Side-chain changes in a nanobody modelled against a HicB-like antitoxin

An arginine on a helix, one turn from a glutamate, is the most distinctive residue of this site, which also includes nonpolar helix positions and neighbouring loops. The target is a HicB-like antitoxin domain-containing protein from Gammaproteobacteria. All structures and binding effects here are model predictions, not experimental findings.

Target sequence: MPYPAHITTIDEENGQKAHRIEIGDFDNLHVTATTKEEAVHRASEVLLRTLAIAAQKGERVPSPGALPVNDPDYIMICPLNPGSTPL

Starting nanobody: QVQLVESGGGLVQAGGSLRLSCAASGRTSSIFGAGWFRQAPGKEREFVAVVSIRSGIADYAHSVKGRFTISRDNAKNTVYLQMNSLKPEDTAVYYCAVLRPRGYDYLGLYWGQGTQVTVSS

This is the structural model for those sequences.
Amino acid sequence: MPYPAHITTIDEENGQKAHRIEIGDFDNLHVTATTKEEAVHRASEVLLRTLAIAAQKGERVPSPGALPVNDPDYIMICPLNPGSTPL
Amino acid sequence: QVQLVESGGGLVQAGGSLRLSCAASGRTSSIFGAGWFRQAPGKEREFVAVVSIRSGIADYAHSVKGRFTISRDNAKNTVYLQMNSLKPEDTAVYYCAVLRPRGYDYLGLYWGQGTQVTVSS
């Protein structure tokens, strides 16, 4: 159940980077971390929790939006991820 | 056609620990997540923790973060909840649930029967 997500990289004043991931199919689902790997991991965690709570409430989940073609700032976030062929 | 059996509940003093187990059997192939919810008397059932079956990625309710740890053993089709630093407000019936697709726009939680956890002061 993968969802497209937008990554924004922000250079902070101290030379460190912040990486924000937003999953636009959900209201206010975004995370920020100091590395892309941490941001992706955290986004997967928050997505999984969001899906579990929606299921408990009997709510519809948003259908995944289309991944913008040739936009390097978009990735797929899937709570089922590791290493095998994506669904 | 999935069956969930919880175990490990009981009475414990505040500050103590318990480990809950949830064994799944039957049709498990479409399950992608498993978790724990709890219901105290007179309250709605609330989310506690969830784990991805394939990746082990997990998340928690704010009230239990840092005290509870969810894990899974895929070889045994079993999900665990390690509960540390228990408080009287953790007293509830704890339900195991598994998350699987249910039609186009819906996900379903399939529930166990629950196990009582009582934390005395």

Numbering is sequential along each chain, not by an antibody scheme. Changed residues always belong to the nanobody, and the residues they contact to the target. Each candidate is built on and compared with the template, the best design so far.

(1) S52Y and D59E alter CDR2. Ser52 grazes the target's Leu48, Pro79 and Leu80, while Asp59 forms salt bridges with Arg42 and Arg49, close to the like-charged Glu45. Predicted binding is much weaker, and the starting design remains the template. No reliable pose emerges. Tyrosine may crowd the serine's space, or the longer glutamate may misplace its charge.

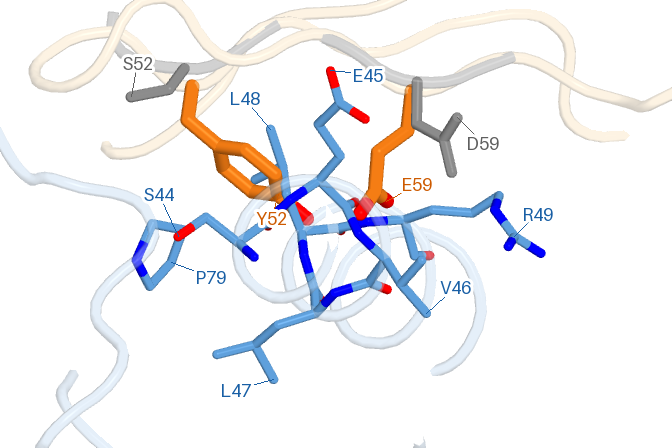
D59E and S52Y, laid onto the earlier pose near target Glu45, Leu48, Arg49 and Pro79, with old side chains gray, new ones orange and target residues blue. Dashes in these pictures mark polar contacts in a single prediction; the text goes by what most predictions agree on, which may be fewer bonds.

(2) S52D acidifies the same serine, and L109A shortens a CDR3 leucine resting on the target's Ala55 and Gln56. Computed binding goes down, so neither is kept. Asp52 brushes Leu48 and Pro79, and Ala109 reaches only Ala55. Some packing appears elsewhere, but hydrogen bonds to Gln56 and Ser63 disappear. A charge among nonpolar groups and reduced cover of Gln56 are both plausible costs.

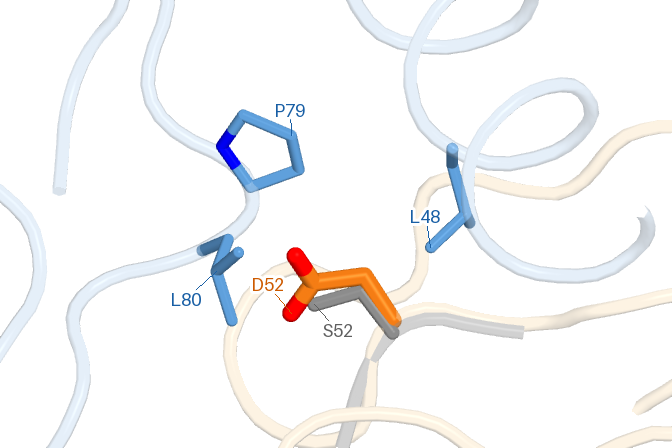
S52D beside target Leu48, Pro79 and Leu80.

(3) A58V enlarges a CDR2 alanine that scarcely meets the target's Glu45. D105W replaces a CDR3 aspartate with a salt bridge to Arg60, a hydrogen bond to Ser63 and a backbone pairing with Val61. The modelled interaction gets weaker, and the template stands. The pose is uncertain, though either added bulk could disturb the fit.

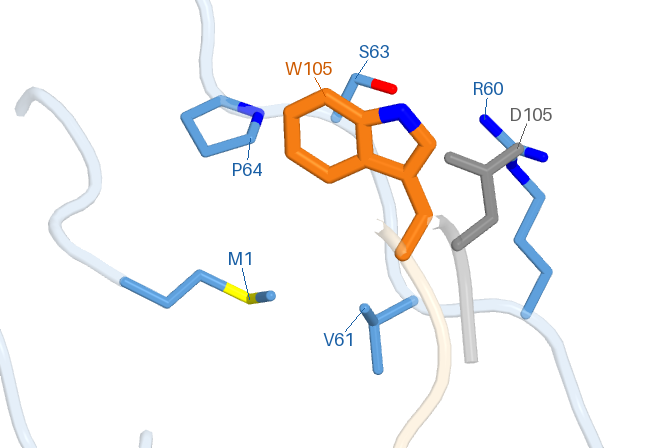
D105W with target Arg60, Val61 and Ser63.

(4) D59Y removes the aspartate paired with the target's Arg42 and Arg49, and G108L adds a side chain to a CDR3 glycine in faint contact with Ala55. The pair is predicted to be strongly deleterious and is dropped. The model cannot place the nanobody with confidence. Lost charge pairing may be responsible, as may a leucine where glycine allows a close approach.

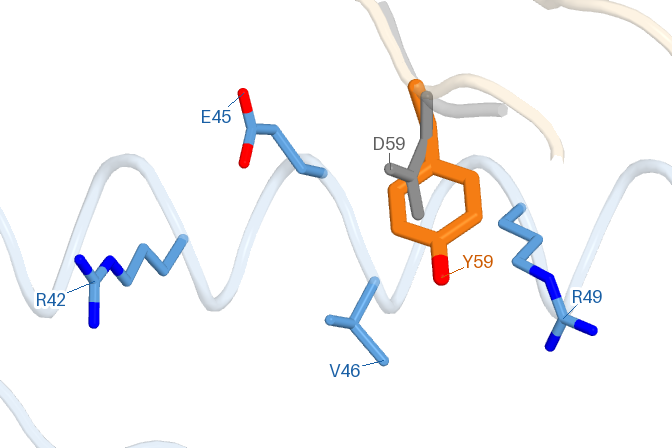
D59Y with target Arg42, Glu45, Val46 and Arg49.

(5) R54S shortens a CDR2 arginine that skims the target's Leu80 and Ser84. Y104L replaces a CDR3 tyrosine with no stable partner. Predicted binding is stronger, and this becomes the template. Ser54 hydrogen-bonds to the Leu80 backbone, while Leu104 makes no persistent contact. A short hydroxyl side chain may suit this loop, although the gain belongs to the pair.

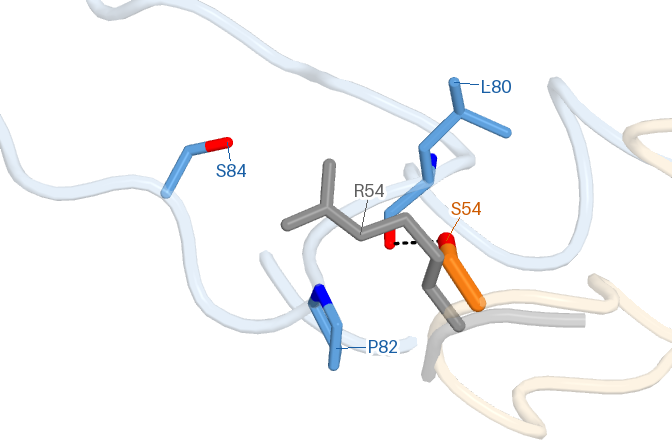
R54S near target Leu80, Pro82 and Ser84.

(6) S52R lengthens the serine near the target's Leu48 and Pro79, and D105E extends the aspartate that engages Arg60, Val61 and Ser63. Computed binding goes down sharply, leaving the template unchanged. No dependable pose is found. Glutamate preserves the charge, so the bulky arginine in nonpolar surroundings is the likelier cause.

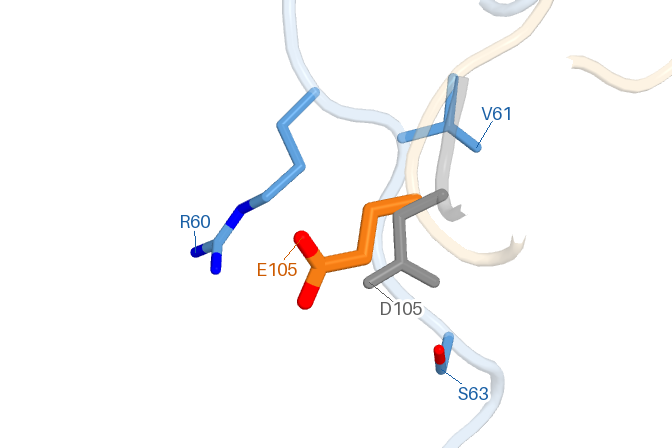
D105E with target Arg60, Val61 and Ser63.

(7) S54R restores arginine in place of the serine bonded to the target's Leu80 backbone. Y106N replaces a CDR3 tyrosine lying against Gly58, Glu59 and Arg60. The modelled interaction gets much weaker, and both are discarded. The complex has no settled pose. Since the starting design docks with Arg54, suspicion falls mainly on losing the broad ring that covers this loop.

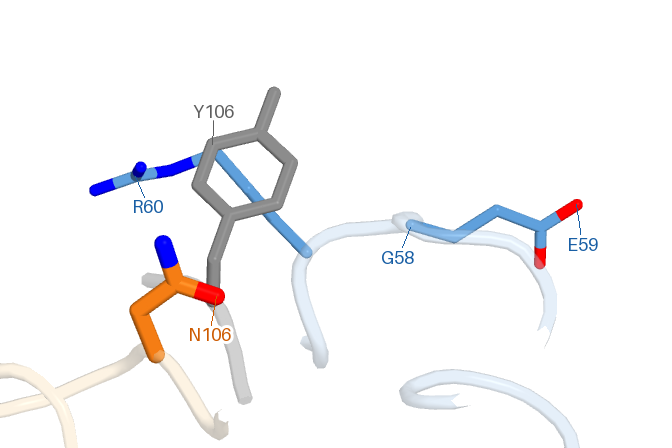
Y106N with target Gly58, Glu59 and Arg60.

(8) F32I changes a CDR1 phenylalanine packed against the target's Leu80, and R102K changes a CDR3 arginine without a lasting contact. The combination is predicted to be beneficial and is carried forward. Ile32 still meets Leu80, and Lys102 stays free. The nanobody's Leu107 gains packing on Met1, while its Val50 loses Arg49. The smaller isoleucine may let neighbours settle, but the contacts offer no clear explanation.

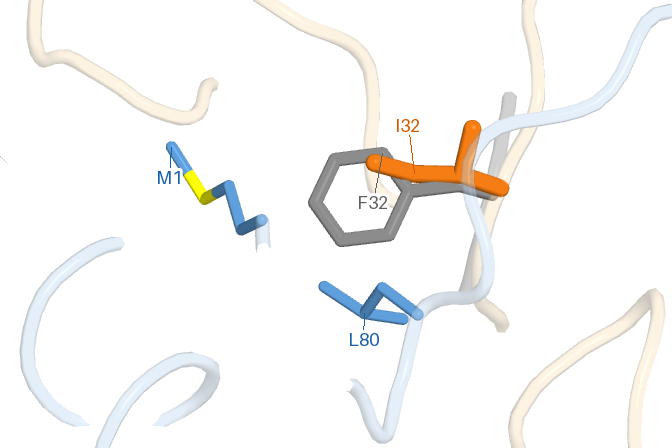
F32I near target Met1 and Leu80.

(9) I53L alters a CDR2 isoleucine touching the target's terminal Leu87, and L99I alters a CDR3 leucine touching Leu80. The pair is predicted to be neutral and is not adopted. Leu53 has no stable contact, and Ile99 shifts to Ala52. These swaps of isomers appear to rearrange nonpolar contact without adding to it.

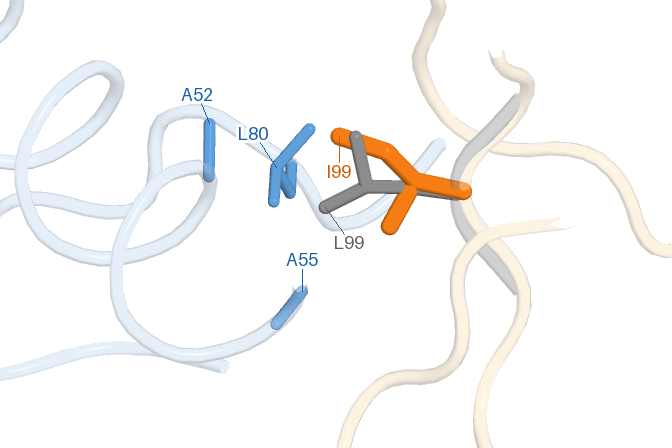
L99I with target Ala52, Ala55 and Leu80.

(10) I57F puts a ring in place of the CDR2 isoleucine on the target's Ser44 and Glu45, and D59R reverses the charge facing Arg49. Predicted binding is far weaker, so the template is retained. No credible pose results. Repulsion between arginines is a reasonable inference, though the phenylalanine may also fit poorly against the helix.

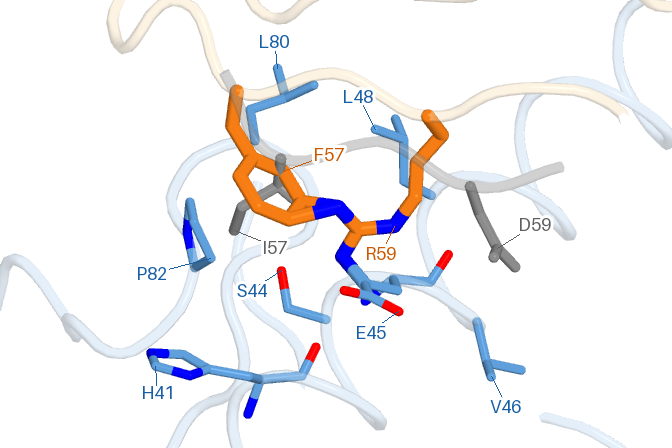
D59R and I57F with target His41, Ser44, Glu45 and Leu48.

(11) L99M replaces the leucine on the target's Leu80, and R100V replaces an adjacent CDR3 arginine that has no regular partner. Computed binding goes up, giving a new template. Met99 packs against Leu51 and Ala52, Val100 makes no steady contact, and the nanobody's Asp105 loses its bond to Ser63. Flexible methionine may reach this nonpolar helix face better, although valine could contribute by shaping the loop.

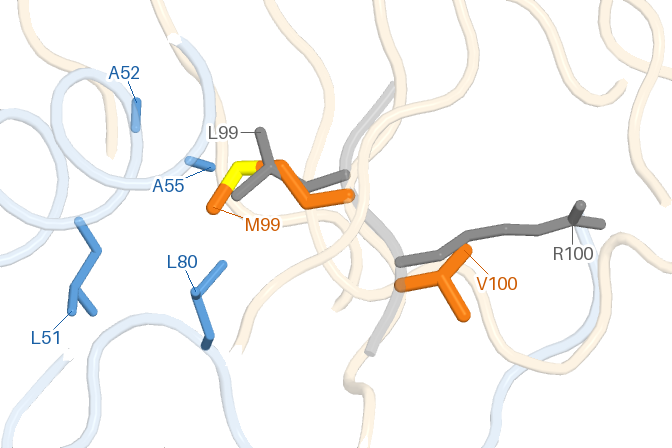
L99M and R100V with target Leu51, Ala52, Ala55 and Leu80.

(12) S52R replaces a serine now hydrogen-bonded to the target's Pro79 backbone, and D59N neutralizes the aspartate paired with Arg49. The modelled interaction gets far weaker, and neither is kept. The nanobody again lacks a reliable pose. Both candidates containing Arg52 behave this way, which suggests limited room there, and losing the salt bridge may add to the cost.

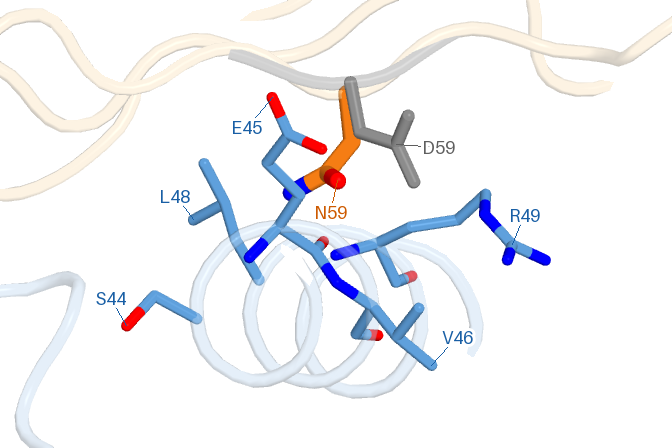
D59N, laid onto the earlier pose, with target Glu45, Leu48 and Arg49.

(13) I32F and L104Y restore starting residues. Ile32 rests on the target's Leu80, and Leu104 lightly brushes Met1 and Pro62 to Pro64. Computed binding goes down steeply, and the template holds. Phe32 still packs on Leu80, while Tyr104 has no stable contact. Elsewhere, contacts with Arg49, Val61 and Ser63 appear and one with Gly58 is lost, which hardly explains the drop. At least one of the two aliphatic residues seems to matter.

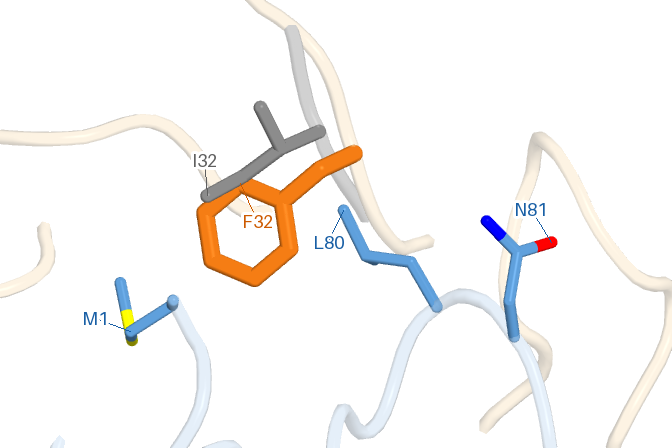
I32F near target Met1, Leu80 and Asn81.

(14) I57L changes the isoleucine on the target's Ser44 and Glu45, and D105H replaces the aspartate paired with Arg60 and the Val61 backbone. Predicted binding is about the same, so the template stays. Leu57 additionally reaches Leu48 and Pro79. His105 keeps the backbone pairing and hydrogen-bonds to Arg60, Val61 and Ser63. These bonds may compensate for the missing salt bridge.

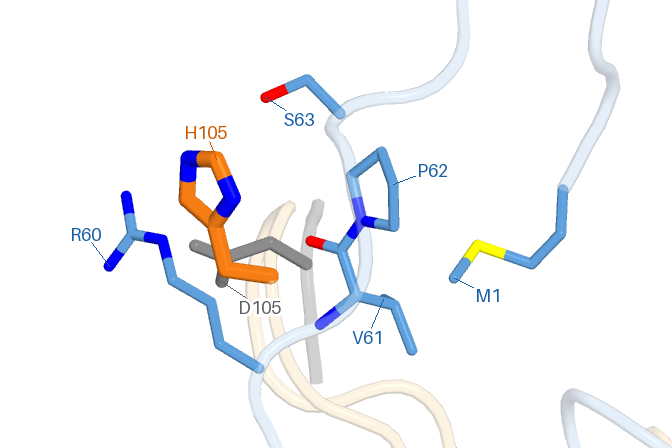
D105H with target Arg60, Val61, Pro62 and Ser63.

(15) I57E introduces an acid where isoleucine meets the target's Ser44 and Glu45, and L109Y enlarges the leucine on Ala55 and Gln56. Together they are predicted to be highly deleterious and are set aside. The pose cannot be established. Glu57 would probably repel Glu45, and tyrosine may be too large to lie against the helix.

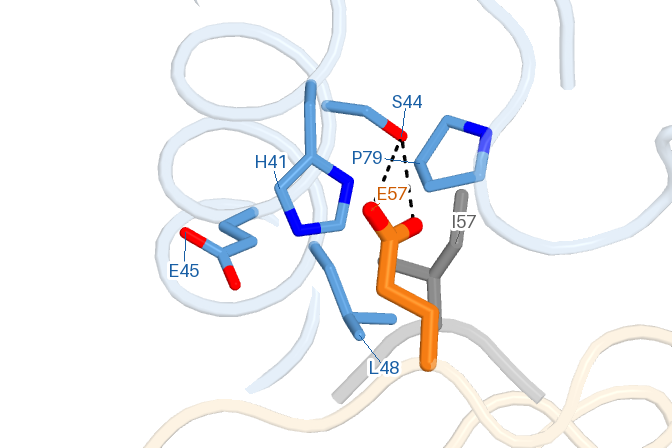
I57E with target Ser44, Glu45, Leu48 and Pro79.

(16) I57L and D59N alter the two CDR2 residues on the target's Glu45, the second also salt-bridged to Arg49. Predicted binding is weaker, and the template is unchanged. Leu57 again extends to Leu48 and Pro79. Asn59 keeps its packing but loses the salt bridge, and a new bond from the nanobody's Tyr60 backbone to Arg49 apparently cannot compensate. Because Leu57 is tolerated in candidate 14, the missing charge is the likelier cause.

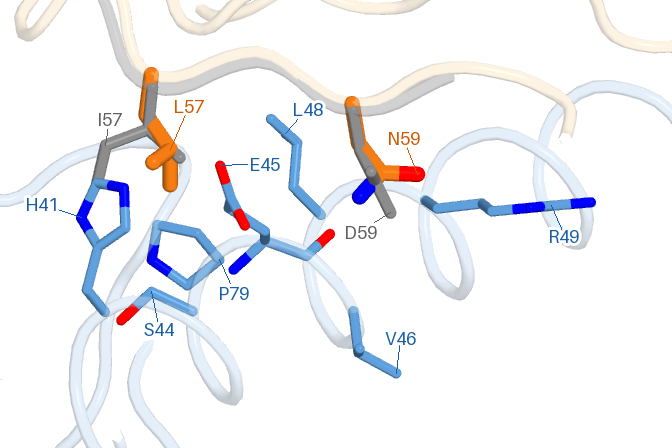
I57L and D59N with target Ser44, Glu45, Leu48, Arg49 and Pro79.

(17) D105E lengthens the aspartate on the target's Arg60 and Val61, and L107I alters the CDR3 leucine on Met1 and Leu51. Computed binding is essentially level, and neither is carried forward. Glu105 keeps the backbone pairing and trades the salt bridge for a hydrogen bond to Ser63, while Ile107 adds Ala55. This tolerance further implicates Arg52 in candidate 6.

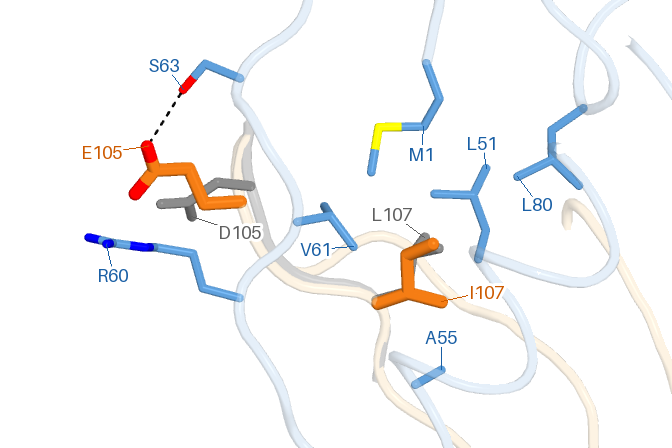
D105E and L107I with target Met1, Leu51, Ala55, Arg60, Val61 and Ser63.

(18) I32W enlarges the isoleucine on the target's Leu80, and L107T puts a small polar residue in place of the leucine on Met1 and Leu51. The modelled interaction gets weaker, and the template remains. Trp32 reaches Leu48 and Leu51 as well as Leu80, but Thr107 touches only Ala55, and the nanobody's Tyr106 leaves Arg60. Lost nonpolar packing in CDR3 or crowding by the ring could be responsible.

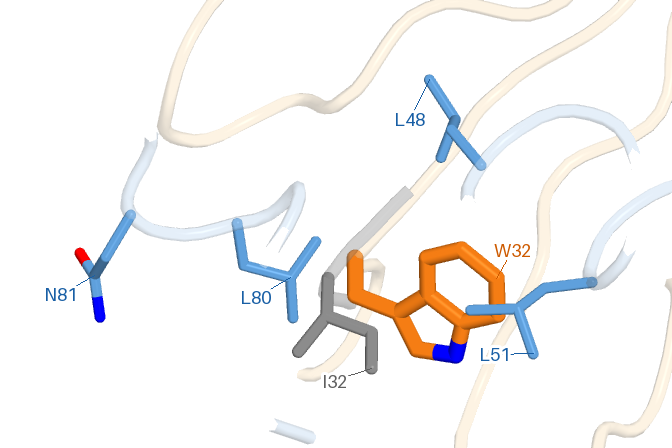
I32W with target Leu48, Leu51, Leu80 and Asn81.

Candidate 11 is the best design overall, carrying F32I, R54S, L99M, R100V, R102K and Y104L. Its predicted binding is much stronger than that of the starting design, and its interface is modelled with moderate confidence.

Final nanobody: QVQLVESGGGLVQAGGSLRLSCAASGRTSSIIGAGWFRQAPGKEREFVAVVSISSGIADYAHSVKGRFTISRDNAKNTVYLQMNSLKPEDTAVYYCAVMVPKGLDYLGLYWGQGTQVTVSS

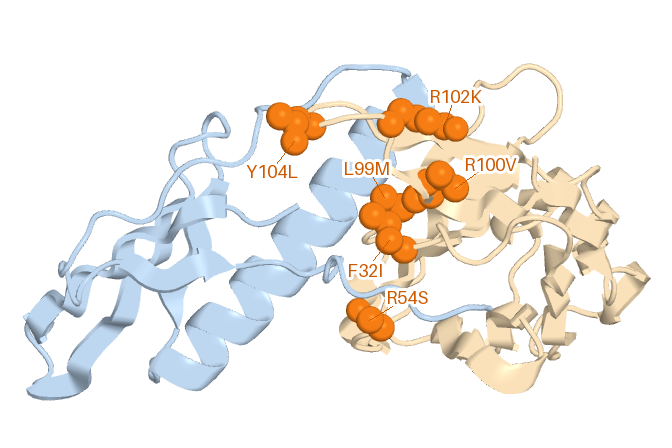
The final complex, with the target pale blue, the nanobody pale orange and side chains that differ from the start as orange spheres.

The predictions favor nonpolar cover of the target's helix, with the caveat that every change is tested in a pair. In the nanobody, Val50, Met99, Leu107 and Leu109 cover the target's Leu48, Leu51, Ala52 and Ala55, while framework residues Phe37, Arg45, Phe47 and Trp111 engage Arg49, Ile53 and Gln56. Opposite the target's Arg49, aspartate is preferred at nanobody position 59, with isoleucine or leucine at 57.

Beside the target's Pro79 and Leu80, the models favor small side chains: Ile32, Ser54, and the nanobody's Ser52 and Ser55, which both bond to the Pro79 backbone. Along the target's Gly58 to Ser63 loop, they favor the nanobody's Tyr106 ring and a polar residue at 105 that keeps the backbone pairing with Val61, whether aspartate, glutamate or histidine. The changes to avoid, on these predictions, are bulk or charge at nanobody position 52, replacement of Asp59, an acid at 57, smaller side chains at 106, 107 or 109, and a joint return to aromatic rings at 32 and 104.